Changes to an antibody Fv against rice protein IN2-1 homolog B

The target is the GST N-terminal domain of protein IN2-1 homolog B from Oryza sativa subsp. indica (residues unprefixed): GTTRLYVAYHCPYAQRAWIARNYKGLQDKIKIVAIDLADRPAWYKEKVYPENKVPSLEHNNQVKGESLDLVKYIDTNFEGPA

The starting Fv (heavy chain H: and light chain L:, each numbered sequentially): VH: QVQLQESGAEVMKPGASVKISCKATGYDFKYATIEWVKQRPGHGLEWIGEIFPYYNVPYYNEKFKGKATFTADTSSNTAYMQLSSLTSEDSAVYYCARDGGYDGYWGQGTTLTVSS VL: DIELTQSPATLSVTPGDSVSLSCRASQSVSDYLHWYQQKSHESPRLLIKYATTLESGIPSRFSGSGSGTDFTLSINSVETEDFGMYFCQQGSLYPLTFGGGTKLEIK

Here is the predicted structure of the unmutated complex.
């Protein structure tokens, strides 16, 4: 399935995972989906990430949250510079 | 047990530079940001900025650009903040904190006194 | 920069009283608002993250509410160990910012 990183523009916590993705050259493998924090769509909480926070990463039909865990996850589960 | 251990208190003269360290133990240092925070009596807490050890790239609050310089050494699991051209306004307690501070891990604080 | 305004500046109470501390943001921070306690000569201690989530190990007499611009930290039945400074911090937008604090002191 498609790998998606859910973010909000200018959010410090989402930036960490976004930068990790870009540093490893994963722009074609991990798609960015922007979430409006001020008006979060119902589908995000209902169908993607019940905690309703950014960032989250949808990979292999599972969704992971927490920015610290996601940086490590991206580093260890995708090829690219360490 | 996550711990952040800062270097000891410093007394400095105006115009000098100082380097404060923050040694991390109990987690994988390169995957979490280190925040630096200034606290003066009557001025509250100010976020100076953060460093991403994974990328070795700092991000500074605009108010502190030119004053603070961040580095990180992943071989010793230590983050550093250098403050330059010290004035009495730099007298404060300086904290390091992990990952925005909201995961609950803060250093013990480093007191800097700048006096002539 | 997002300004966080805390009120009151000082709150004098007797142990056993219930209190509410206010934090108001100059623009929406969603629910990306965190609360800390700081006692004299100590580093900040996280109490509440994301406006309402109680940090592990924090007594249940603490609770948080609000979203957007208006936030409240509540303490049911203040204990002697609760006196000290309280401040809010937003994580919605760079630069990260803190409120000026509320001092909770014994009456």
């Amino acid at each position: 399935g498609t790998t998606r990183l859910y973010v909000a523009y200018h959010c410090p916590y989402a930036q960490r995972a976004w930068i990790a993705r870009n540093y490893k050259g994963l722009q074609d493998k991990i798609k960015i989906v922007a979430i409006d924090l001020a008006d979060r769509p119902a589908w995000y909480k209902e169908k993607v990430y019940p905690e309703n926070k950014v960032p989250s990463l949808e990979h292999n039909n599972q969704v992971k949250g927490e920015s610290l865990d996601l940086v490590k996850y991206i580093d260890t589960n995708f090829e690219g510079p360490a | 047990q996550v711990q952040l251990q800062e270097s000891g208190a410093e007394v400095m003269k105006p115009g000098a530079s100082v380097k404060i360290s923050c040694k991390a133990t109990g987690y994988d240092f390169k995957y979490a940001t280190i925040e630096w925070v200034k606290q003066r009596p009557g001025h509250g807490l100010e976020w100076i900025g953060e460093i991403f050890p994974y990328y070795n790239v700092p991000y500074y609050n605009e108010k502190f650009k030119g004053k603070a310089t961040f580095t990180a050494d992943t071989s010793s699991n230590t983050a550093y903040m250098q403050l330059s051209s010290l004035t009495s306004e730099d007298s404060a307690v300086y904290y390091c904190a992990r990952d925005g501070g909201y995961d609950g891990y803060w250093g013990q604080g480093t007191t800097l006194t700048v006096s002539s | 920069d997002i300004e966080l305004t805390q009120s009151p500046a000082t709150l004098s109470v007797t142990p056993g009283d219930s209190v509410s501390l206010s934090c108001r943001a100059s623009q929406s921070v969603s629910d990306y608002l965190h609360w800390y306690q700081q006692k004299s000569h100590e580093s900040p201690r996280l109490l509440i993250k994301y406006a309402t989530t109680l940090e592990s190990g924090i007594p249940s007499r603490f609770s948080g509410s609000g979203s957007g611009t208006d936030f409240t930290l509540s303490i049911n039945s203040v204990e002697t160990e609760d006196f000290g400074m309280y401040f809010c911090q937003q994580g919605s937008l760079y630069p990260l910012t803190f409120g000026g604090g509320t001092k909770l002191e014994i009456k």

Every structure and outcome here is a model's prediction, and none has been checked by experiment.

Mutant 1. L:G91A is predicted to bind more tightly than the starting design. In CDR-L3, L:Gly91 only grazes the target's Cys11, Pro12 and Tyr13, whereas alanine rests against Tyr13, so the added methyl probably fills a small gap beside the ring. CDR-H3 also adjusts: the H:Gly101 backbone gains a hydrogen bond to Tyr13, and H:Tyr102 moves from Tyr13 to Leu68. This becomes the best design so far.

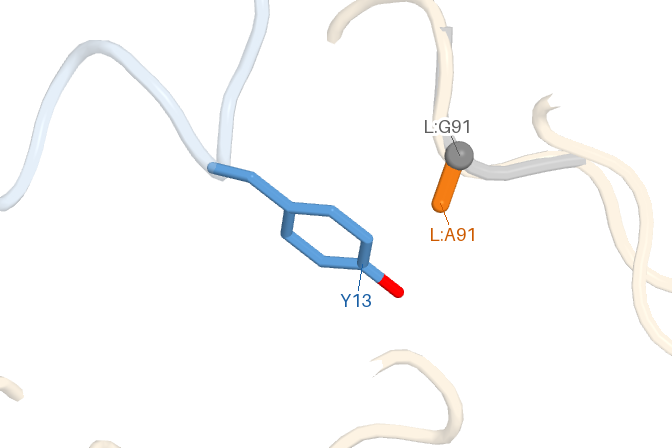
L:G91A beside Tyr13, with the old side chain in gray, the new one in orange and target residues in blue. Throughout, dashed lines are the polar contacts of just the one model drawn; the description keeps to bonds found in a majority of the models.

Mutant 2. H:A32I + H:R98K scores below the best design so far and is dropped. H:Ala32 in CDR-H1 lies against Leu68, which H:Arg98 in CDR-H3 also brushes. The mutant cannot be placed reliably on the target, so its contacts are unknown. A branched isoleucine may crowd Leu68, but the lysine could also be responsible.

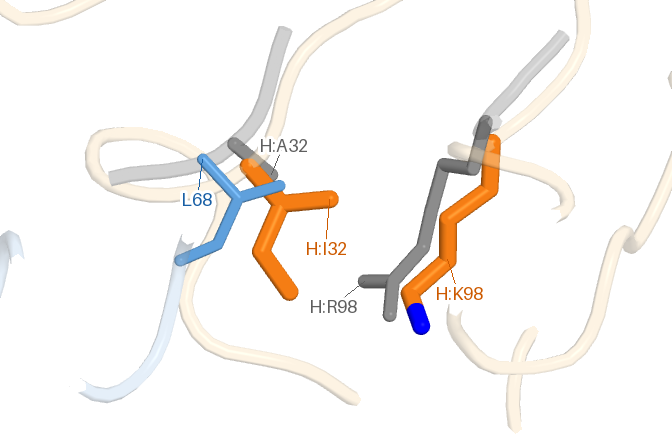
H:A32I and H:R98K near the target's Leu68.

Mutant 3. With H:K30Y + L:D31R, predicted binding is weaker, and neither change is kept. H:Lys30 has only marginal contact with Asp75, but L:Asp31 in CDR-L1 forms salt bridges with Arg40 and Lys53. The model finds no dependable binding geometry for the mutant. Putting a positive charge beside two positive target residues is the likelier problem, though it is not tested alone.

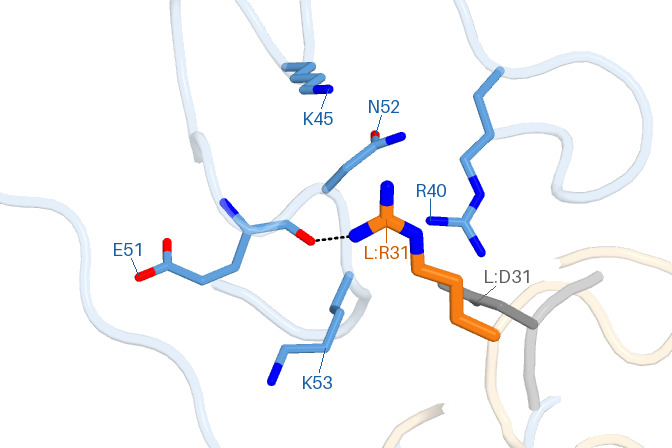
L:D31R with Arg40, Lys53 and neighboring target residues.

Mutant 4. H:F52L + L:Y94H scores above the best design so far and replaces it. Leucine in CDR-H2 keeps the phenylalanine's hydrophobic contact with Val71, and histidine in CDR-L3 keeps the tyrosine's contact with Pro12. Elsewhere, H:Tyr54 reaches Ala20 and H:Asp99 hydrogen-bonds to Tyr13, while H:Ala32 leaves Leu68 and H:Tyr55 loses a hydrogen bond to the Ala20 backbone. The smaller side chains may let the loops settle differently, but their own contacts do not explain the gain.

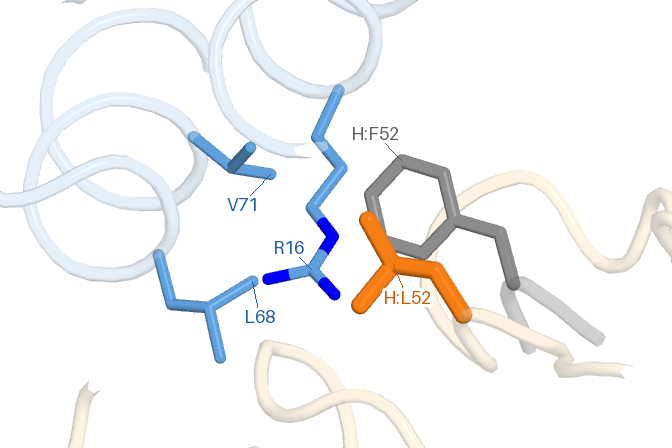
H:F52L among the target's Arg16, Leu68 and Val71.

Mutant 5. H:D99F + L:L93A is predicted to be harmful and is set aside. H:Asp99 in CDR-H3 has a salt bridge with Arg16 and a hydrogen bond to Tyr13; phenylalanine gives these up for a backbone hydrogen bond to Arg16. In CDR-L3, shortening L:Leu93 to alanine leaves little of its contact with His10. H:Tyr54 also shifts from Ala20, Tyr23 and Val71 toward Ala82. Either change could account for the decline.

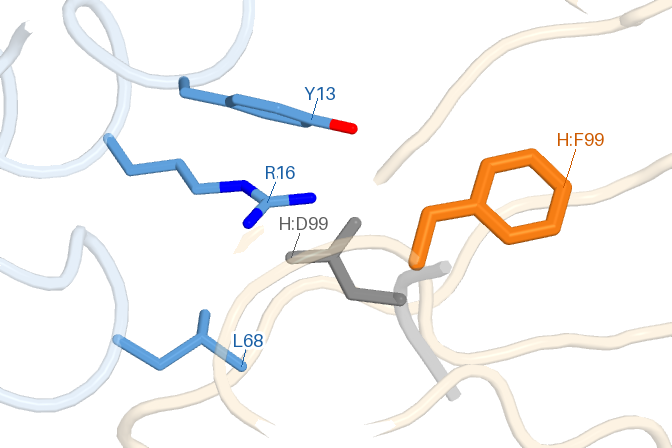
H:D99F with the target's Tyr13, Arg16 and Leu68.

Mutant 6. H:Y31Q + L:A91P falls far below the best design so far and is discarded. H:Tyr31 in CDR-H1 covers Val71, Lys72 and Asp75 on a target helix and hydrogen-bonds to Asp75, while L:Ala91 sits against Tyr13. No trustworthy complex emerges for the mutant. Glutamine lacks the ring's broad surface, and proline may distort CDR-L3, so both are plausible causes.

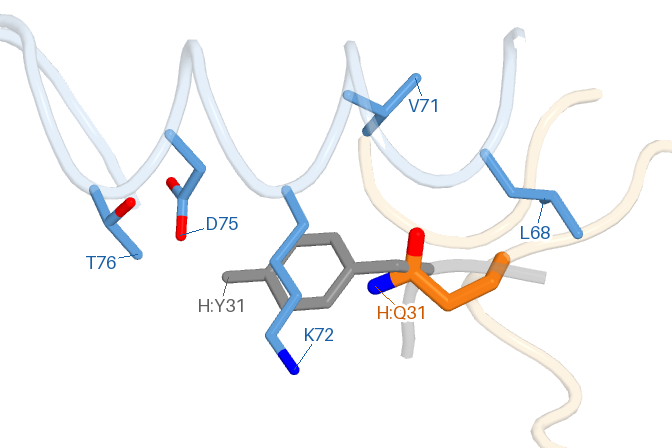
H:Y31Q beside the target's Val71, Lys72 and Asp75.

Mutant 7. L:Y32W + L:S92G is predicted to bind much more weakly and goes no further. L:Tyr32 in CDR-L1 contacts Tyr13 and Leu37, and hydrogen-bonds to the Val54 backbone. L:Ser92 merely skims His10, Cys11, Pro12 and Leu37. The mutant's placement is uncertain, but tryptophan is bulkier and lacks the hydroxyl that presumably anchors the tyrosine, and glycine may loosen CDR-L3.

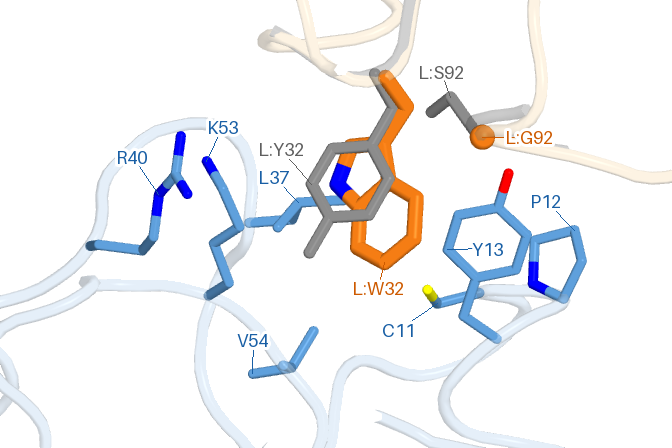
L:Y32W and L:S92G, laid onto the earlier design's pose, near Tyr13, Leu37 and Val54.

Mutant 8. H:T33N + H:Y54P scores lower than the best design so far, which stays. Asparagine in CDR-H1 lies against Arg16 as threonine does. In CDR-H2, H:Tyr54 spans Ala20, Tyr23, Val71 and Asp75, with a hydrogen bond to Asp75, whereas proline hardly reaches Val71. H:Tyr55 takes over that bond and gains Ala20, but leaves Ile19. The cost may come from lost surface, proline's backbone constraint or the asparagine.

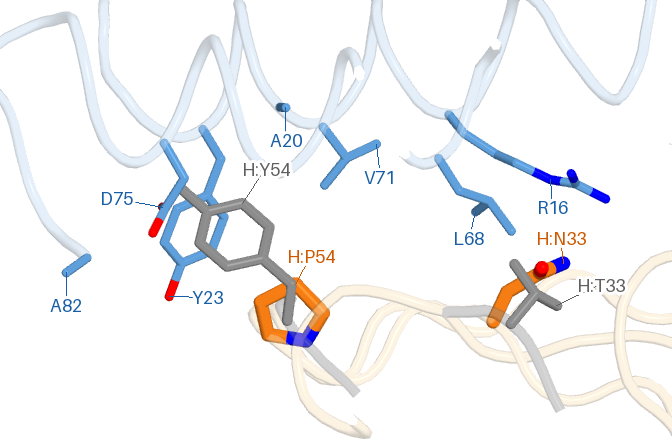
H:Y54P and H:T33N with target residues including Arg16, Tyr23, Val71 and Asp75.

Mutant 9. For H:Y31I + L:Y50N, the prediction is much weaker binding, and the pair is not retained. The changes remove the ring over Val71, Lys72 and Asp75, along with its hydrogen bond, and the CDR-L2 ring that meets Tyr13 and Lys53. The model cannot settle on a bound arrangement. Losing aromatic surface on both chains may be too much, though the shares cannot be separated.

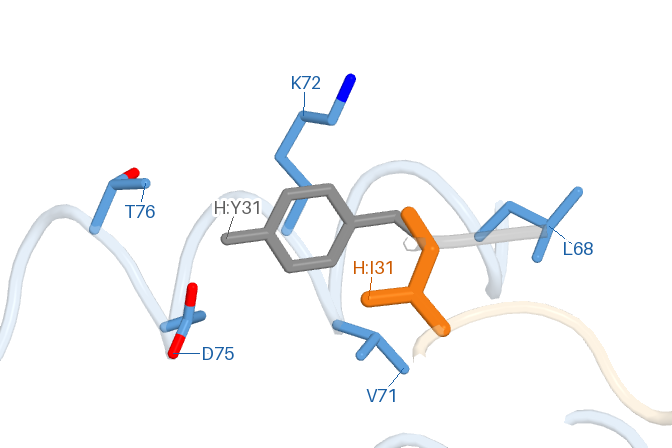
H:Y31I next to the target's Val71, Lys72 and Asp75.

Mutant 10. H:Y54R + H:Y55R is predicted to be very harmful and is left behind. Together these CDR-H2 tyrosines cover Ile19, Ala20, Tyr23 and Val71, and H:Tyr54 hydrogen-bonds to Asp75. The mutant has no reliable docked structure. Two adjacent positive charges probably suit this largely nonpolar patch poorly, especially with Lys24 nearby, even though Asp75 offers a possible partner.

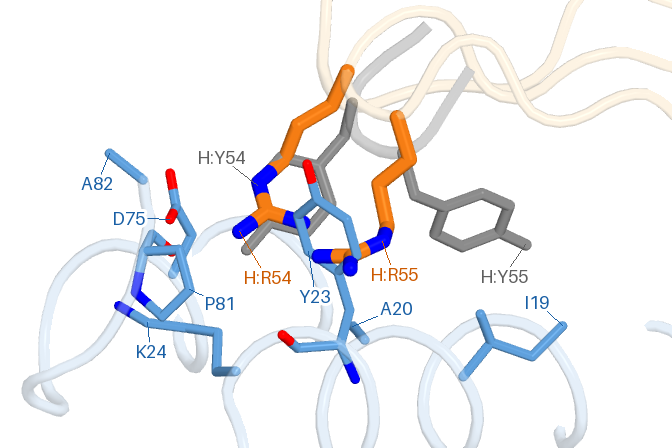
H:Y54R and H:Y55R, laid onto the earlier design's pose, near Ile19, Ala20, Tyr23, Lys24 and Asp75.

Mutant 11. H:D99F + H:G101E is predicted to bind much more tightly and becomes the best design so far. H:Gly101 offers only a backbone hydrogen bond to Tyr13. Glutamate lies against Tyr13 and Glu66, hydrogen-bonds to both the side chain and backbone of Ser67, and uses its own backbone to bond to Glu66. Ser67 begins a helix, where exposed backbone NH groups typically welcome a carboxylate, which may offset the like charge of Glu66. H:Phe99 again has just a backbone bond to Arg16, and the salt bridge from H:Glu50 to Arg16 is also lost. Since H:D99F is part of the weaker-scoring mutant 5, the glutamate is the likelier source of the gain, but it is not tested alone.

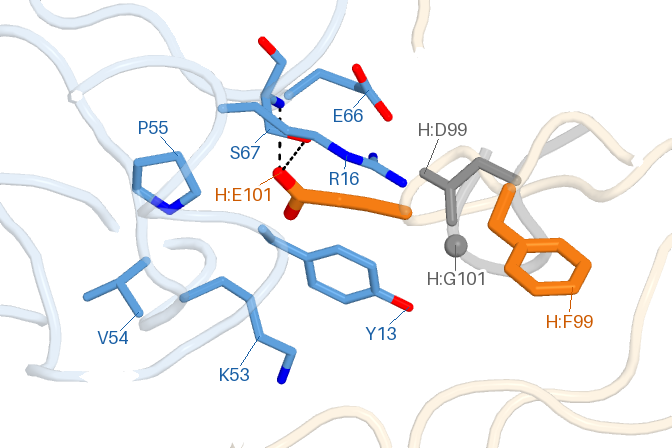
H:G101E and H:D99F with target residues including Tyr13, Arg16, Glu66 and Ser67.

Mutant 12. H:Y55I + H:E101K scores far below the best design so far, so both are dropped. Lysine forms a salt bridge with Asp69 but abandons the glutamate's contacts with Tyr13, Glu66 and Ser67. Isoleucine keeps Tyr23 and reaches Ile19, yet loses Ala20 and the hydrogen bond to Asp75. H:Lys30 also pairs with Asp75. The new salt bridges apparently do not repay the lost hydrogen bonds and packing.

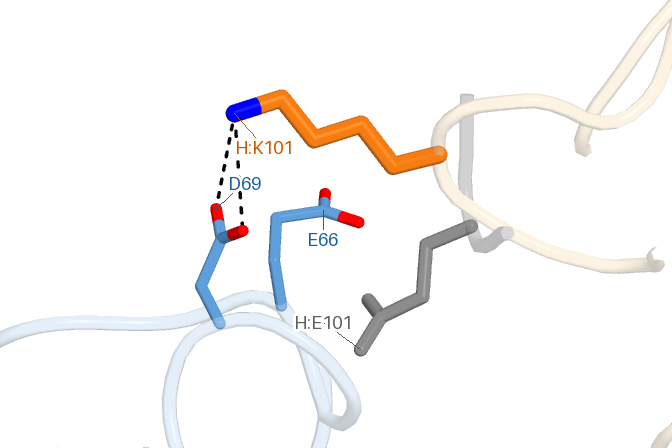
H:E101K near Glu66 and Asp69, with the old binder laid onto the new pose.

Mutant 13. L:Y50L + L:L96F is predicted to be harmless, scoring about level with the best design so far, and is not adopted. L:Leu50 keeps the tyrosine's contact with Lys53 but loses Tyr13, and L:Phe96 in CDR-L3 meets Pro12 as leucine does. Elsewhere, H:Glu50 regains Arg16 and H:Tyr102 hydrogen-bonds to Tyr49, while H:Leu52 and H:Val57 leave Ile19. Both positions seem to accept another hydrophobic side chain, unless opposing effects cancel.

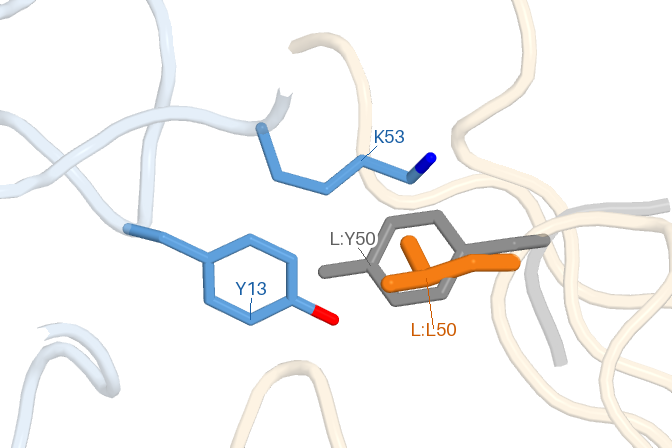
L:Y50L beside the target's Tyr13 and Lys53.

Mutant 14. Tighter binding is predicted for H:Y54V + H:Y102S, and both changes are carried forward. In CDR-H3, H:Tyr102 only brushes Glu51, Lys53 and Glu66, whereas serine hydrogen-bonds to Glu66. H:Tyr54 by now contacts just Asp75, so valine gives up little, though it scarcely reaches the target. H:Tyr55 closes against Asp75 and H:Glu50 recovers its salt bridge with Arg16. These gains appear to outweigh the loss of H:Glu101's backbone bond to Glu66 and of the Lys53 contacts made by L:Asp31 and L:Tyr32.

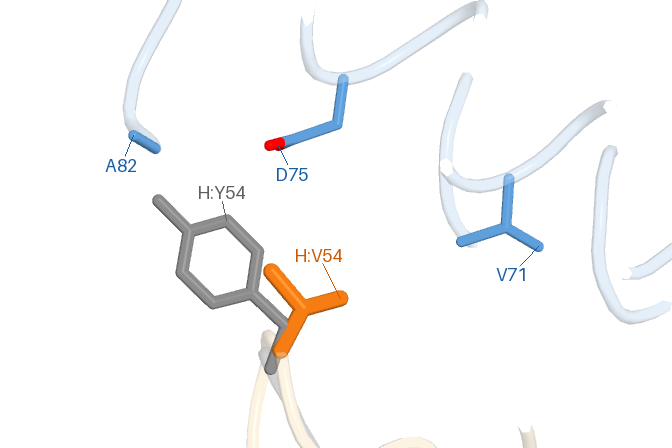
H:Y54V near the target's Val71, Asp75 and Ala82.

Mutant 15. H:L52R + H:Y55H is predicted to bind more weakly, leaving the best design so far unchanged. Arginine keeps the leucine's contact with Ile19 but not Val71. Histidine retains Tyr23 but loses Ala20 and Asp75, including the hydrogen bond. H:Thr33 and H:Glu50 both let go of Arg16, perhaps because the new positive charge disturbs its surroundings.

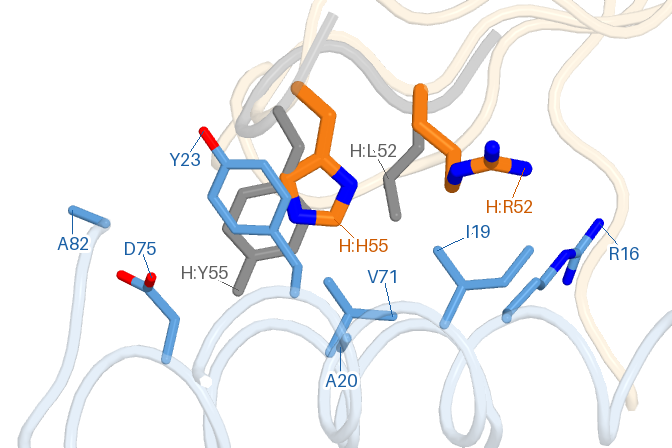
H:Y55H and H:L52R with target residues including Arg16, Ile19, Tyr23, Val71 and Asp75.

Mutant 16. H:E35Q + H:S102I scores below the best design so far and is not kept. Neutral glutamine cannot reproduce the salt bridge from H:Glu35 to Arg16, and makes only slight contact. Isoleucine has no hydroxyl to maintain the serine's bond to Glu66. H:Arg98 also leaves Leu68. Each change removes a polar anchor, so both may contribute.

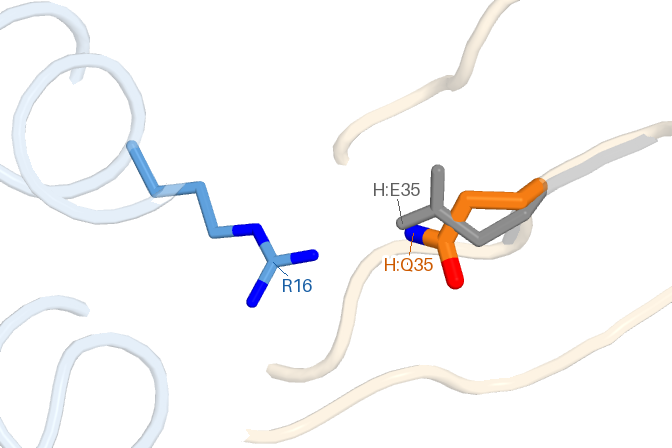
H:E35Q facing the target's Arg16.

Mutant 17. H:Y31L + H:E35D is predicted to be harmful, and neither change is taken up. The shorter aspartate still forms a salt bridge with Arg16. Leucine stays against Lys72 and Asp75 but loses Val71 and the hydrogen bond to Asp75. H:Asp28 loses its salt bridge with Lys72, although L:Asp31 regains Lys53. The contacts point toward the missing tyrosine, without ruling out a cost from the aspartate.

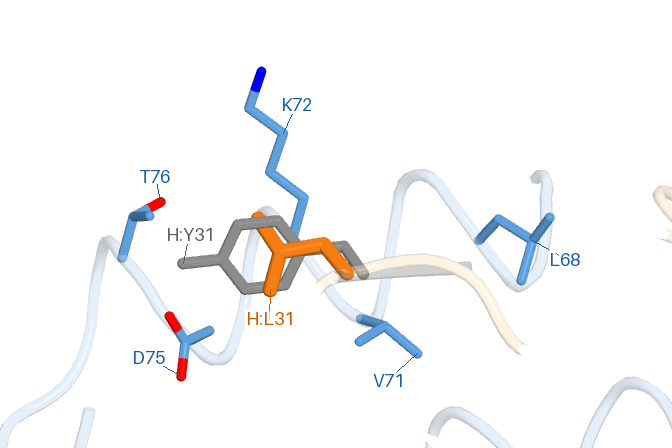
H:Y31L against the target's Val71, Lys72 and Asp75.

The best design overall is mutant 14, carrying H:F52L + H:Y54V + H:D99F + H:G101E + H:Y102S + L:G91A + L:Y94H. It is predicted to bind much more tightly than the starting Fv, with a confidently modelled interface.

Its sequence: VH: QVQLQESGAEVMKPGASVKISCKATGYDFKYATIEWVKQRPGHGLEWIGEILPVYNVPYYNEKFKGKATFTADTSSNTAYMQLSSLTSEDSAVYYCARFGESDGYWGQGTTLTVSS VL: DIELTQSPATLSVTPGDSVSLSCRASQSVSDYLHWYQQKSHESPRLLIKYATTLESGIPSRFSGSGSGTDFTLSINSVETEDFGMYFCQQASLHPLTFGGGTKLEIK

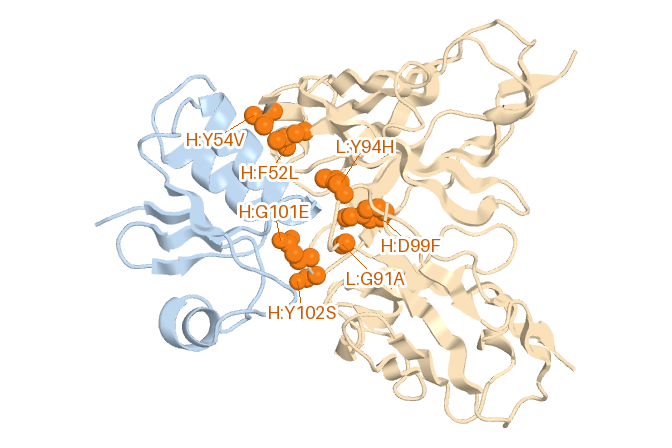
The whole final complex, with the target in pale blue, the binder in pale orange and side chains that differ from the start as orange spheres.

The predictions favor a binder that surrounds Arg16 and Tyr13 and grips the surfaces on either side. Arg16 takes acidic partners at H:Glu35 and H:Glu50, with hydrogen bonds from H:Thr33 and the H:Phe99 backbone. Tyr13 takes a small nonpolar side chain at L:Ala91, the ring of L:Tyr32 and a hydrogen bond from L:His34. At Glu66 and Ser67, the favored pair is H:Glu101 and the small, polar H:Ser102.

On the helical face, tyrosines at H:31 and H:55 combine nonpolar coverage with hydrogen bonds to Asp75, and every mutant replacing either scores lower. Hydrophobic H:Leu52 suits Ile19 and Val71, while H:54 can do without a ring. In the light chain, L:Asp31 complements Arg40, and L:Leu93, L:His94 and L:Leu96 cover His10 and Pro12.

The predictions argue against positive charges at L:31, H:101 or the CDR-H2 contact positions, against neutralizing H:Glu35, against extra bulk at H:32 or L:32, and against proline at L:91 or H:54. All of these cautions come from paired changes, so each is an inference about the individual position.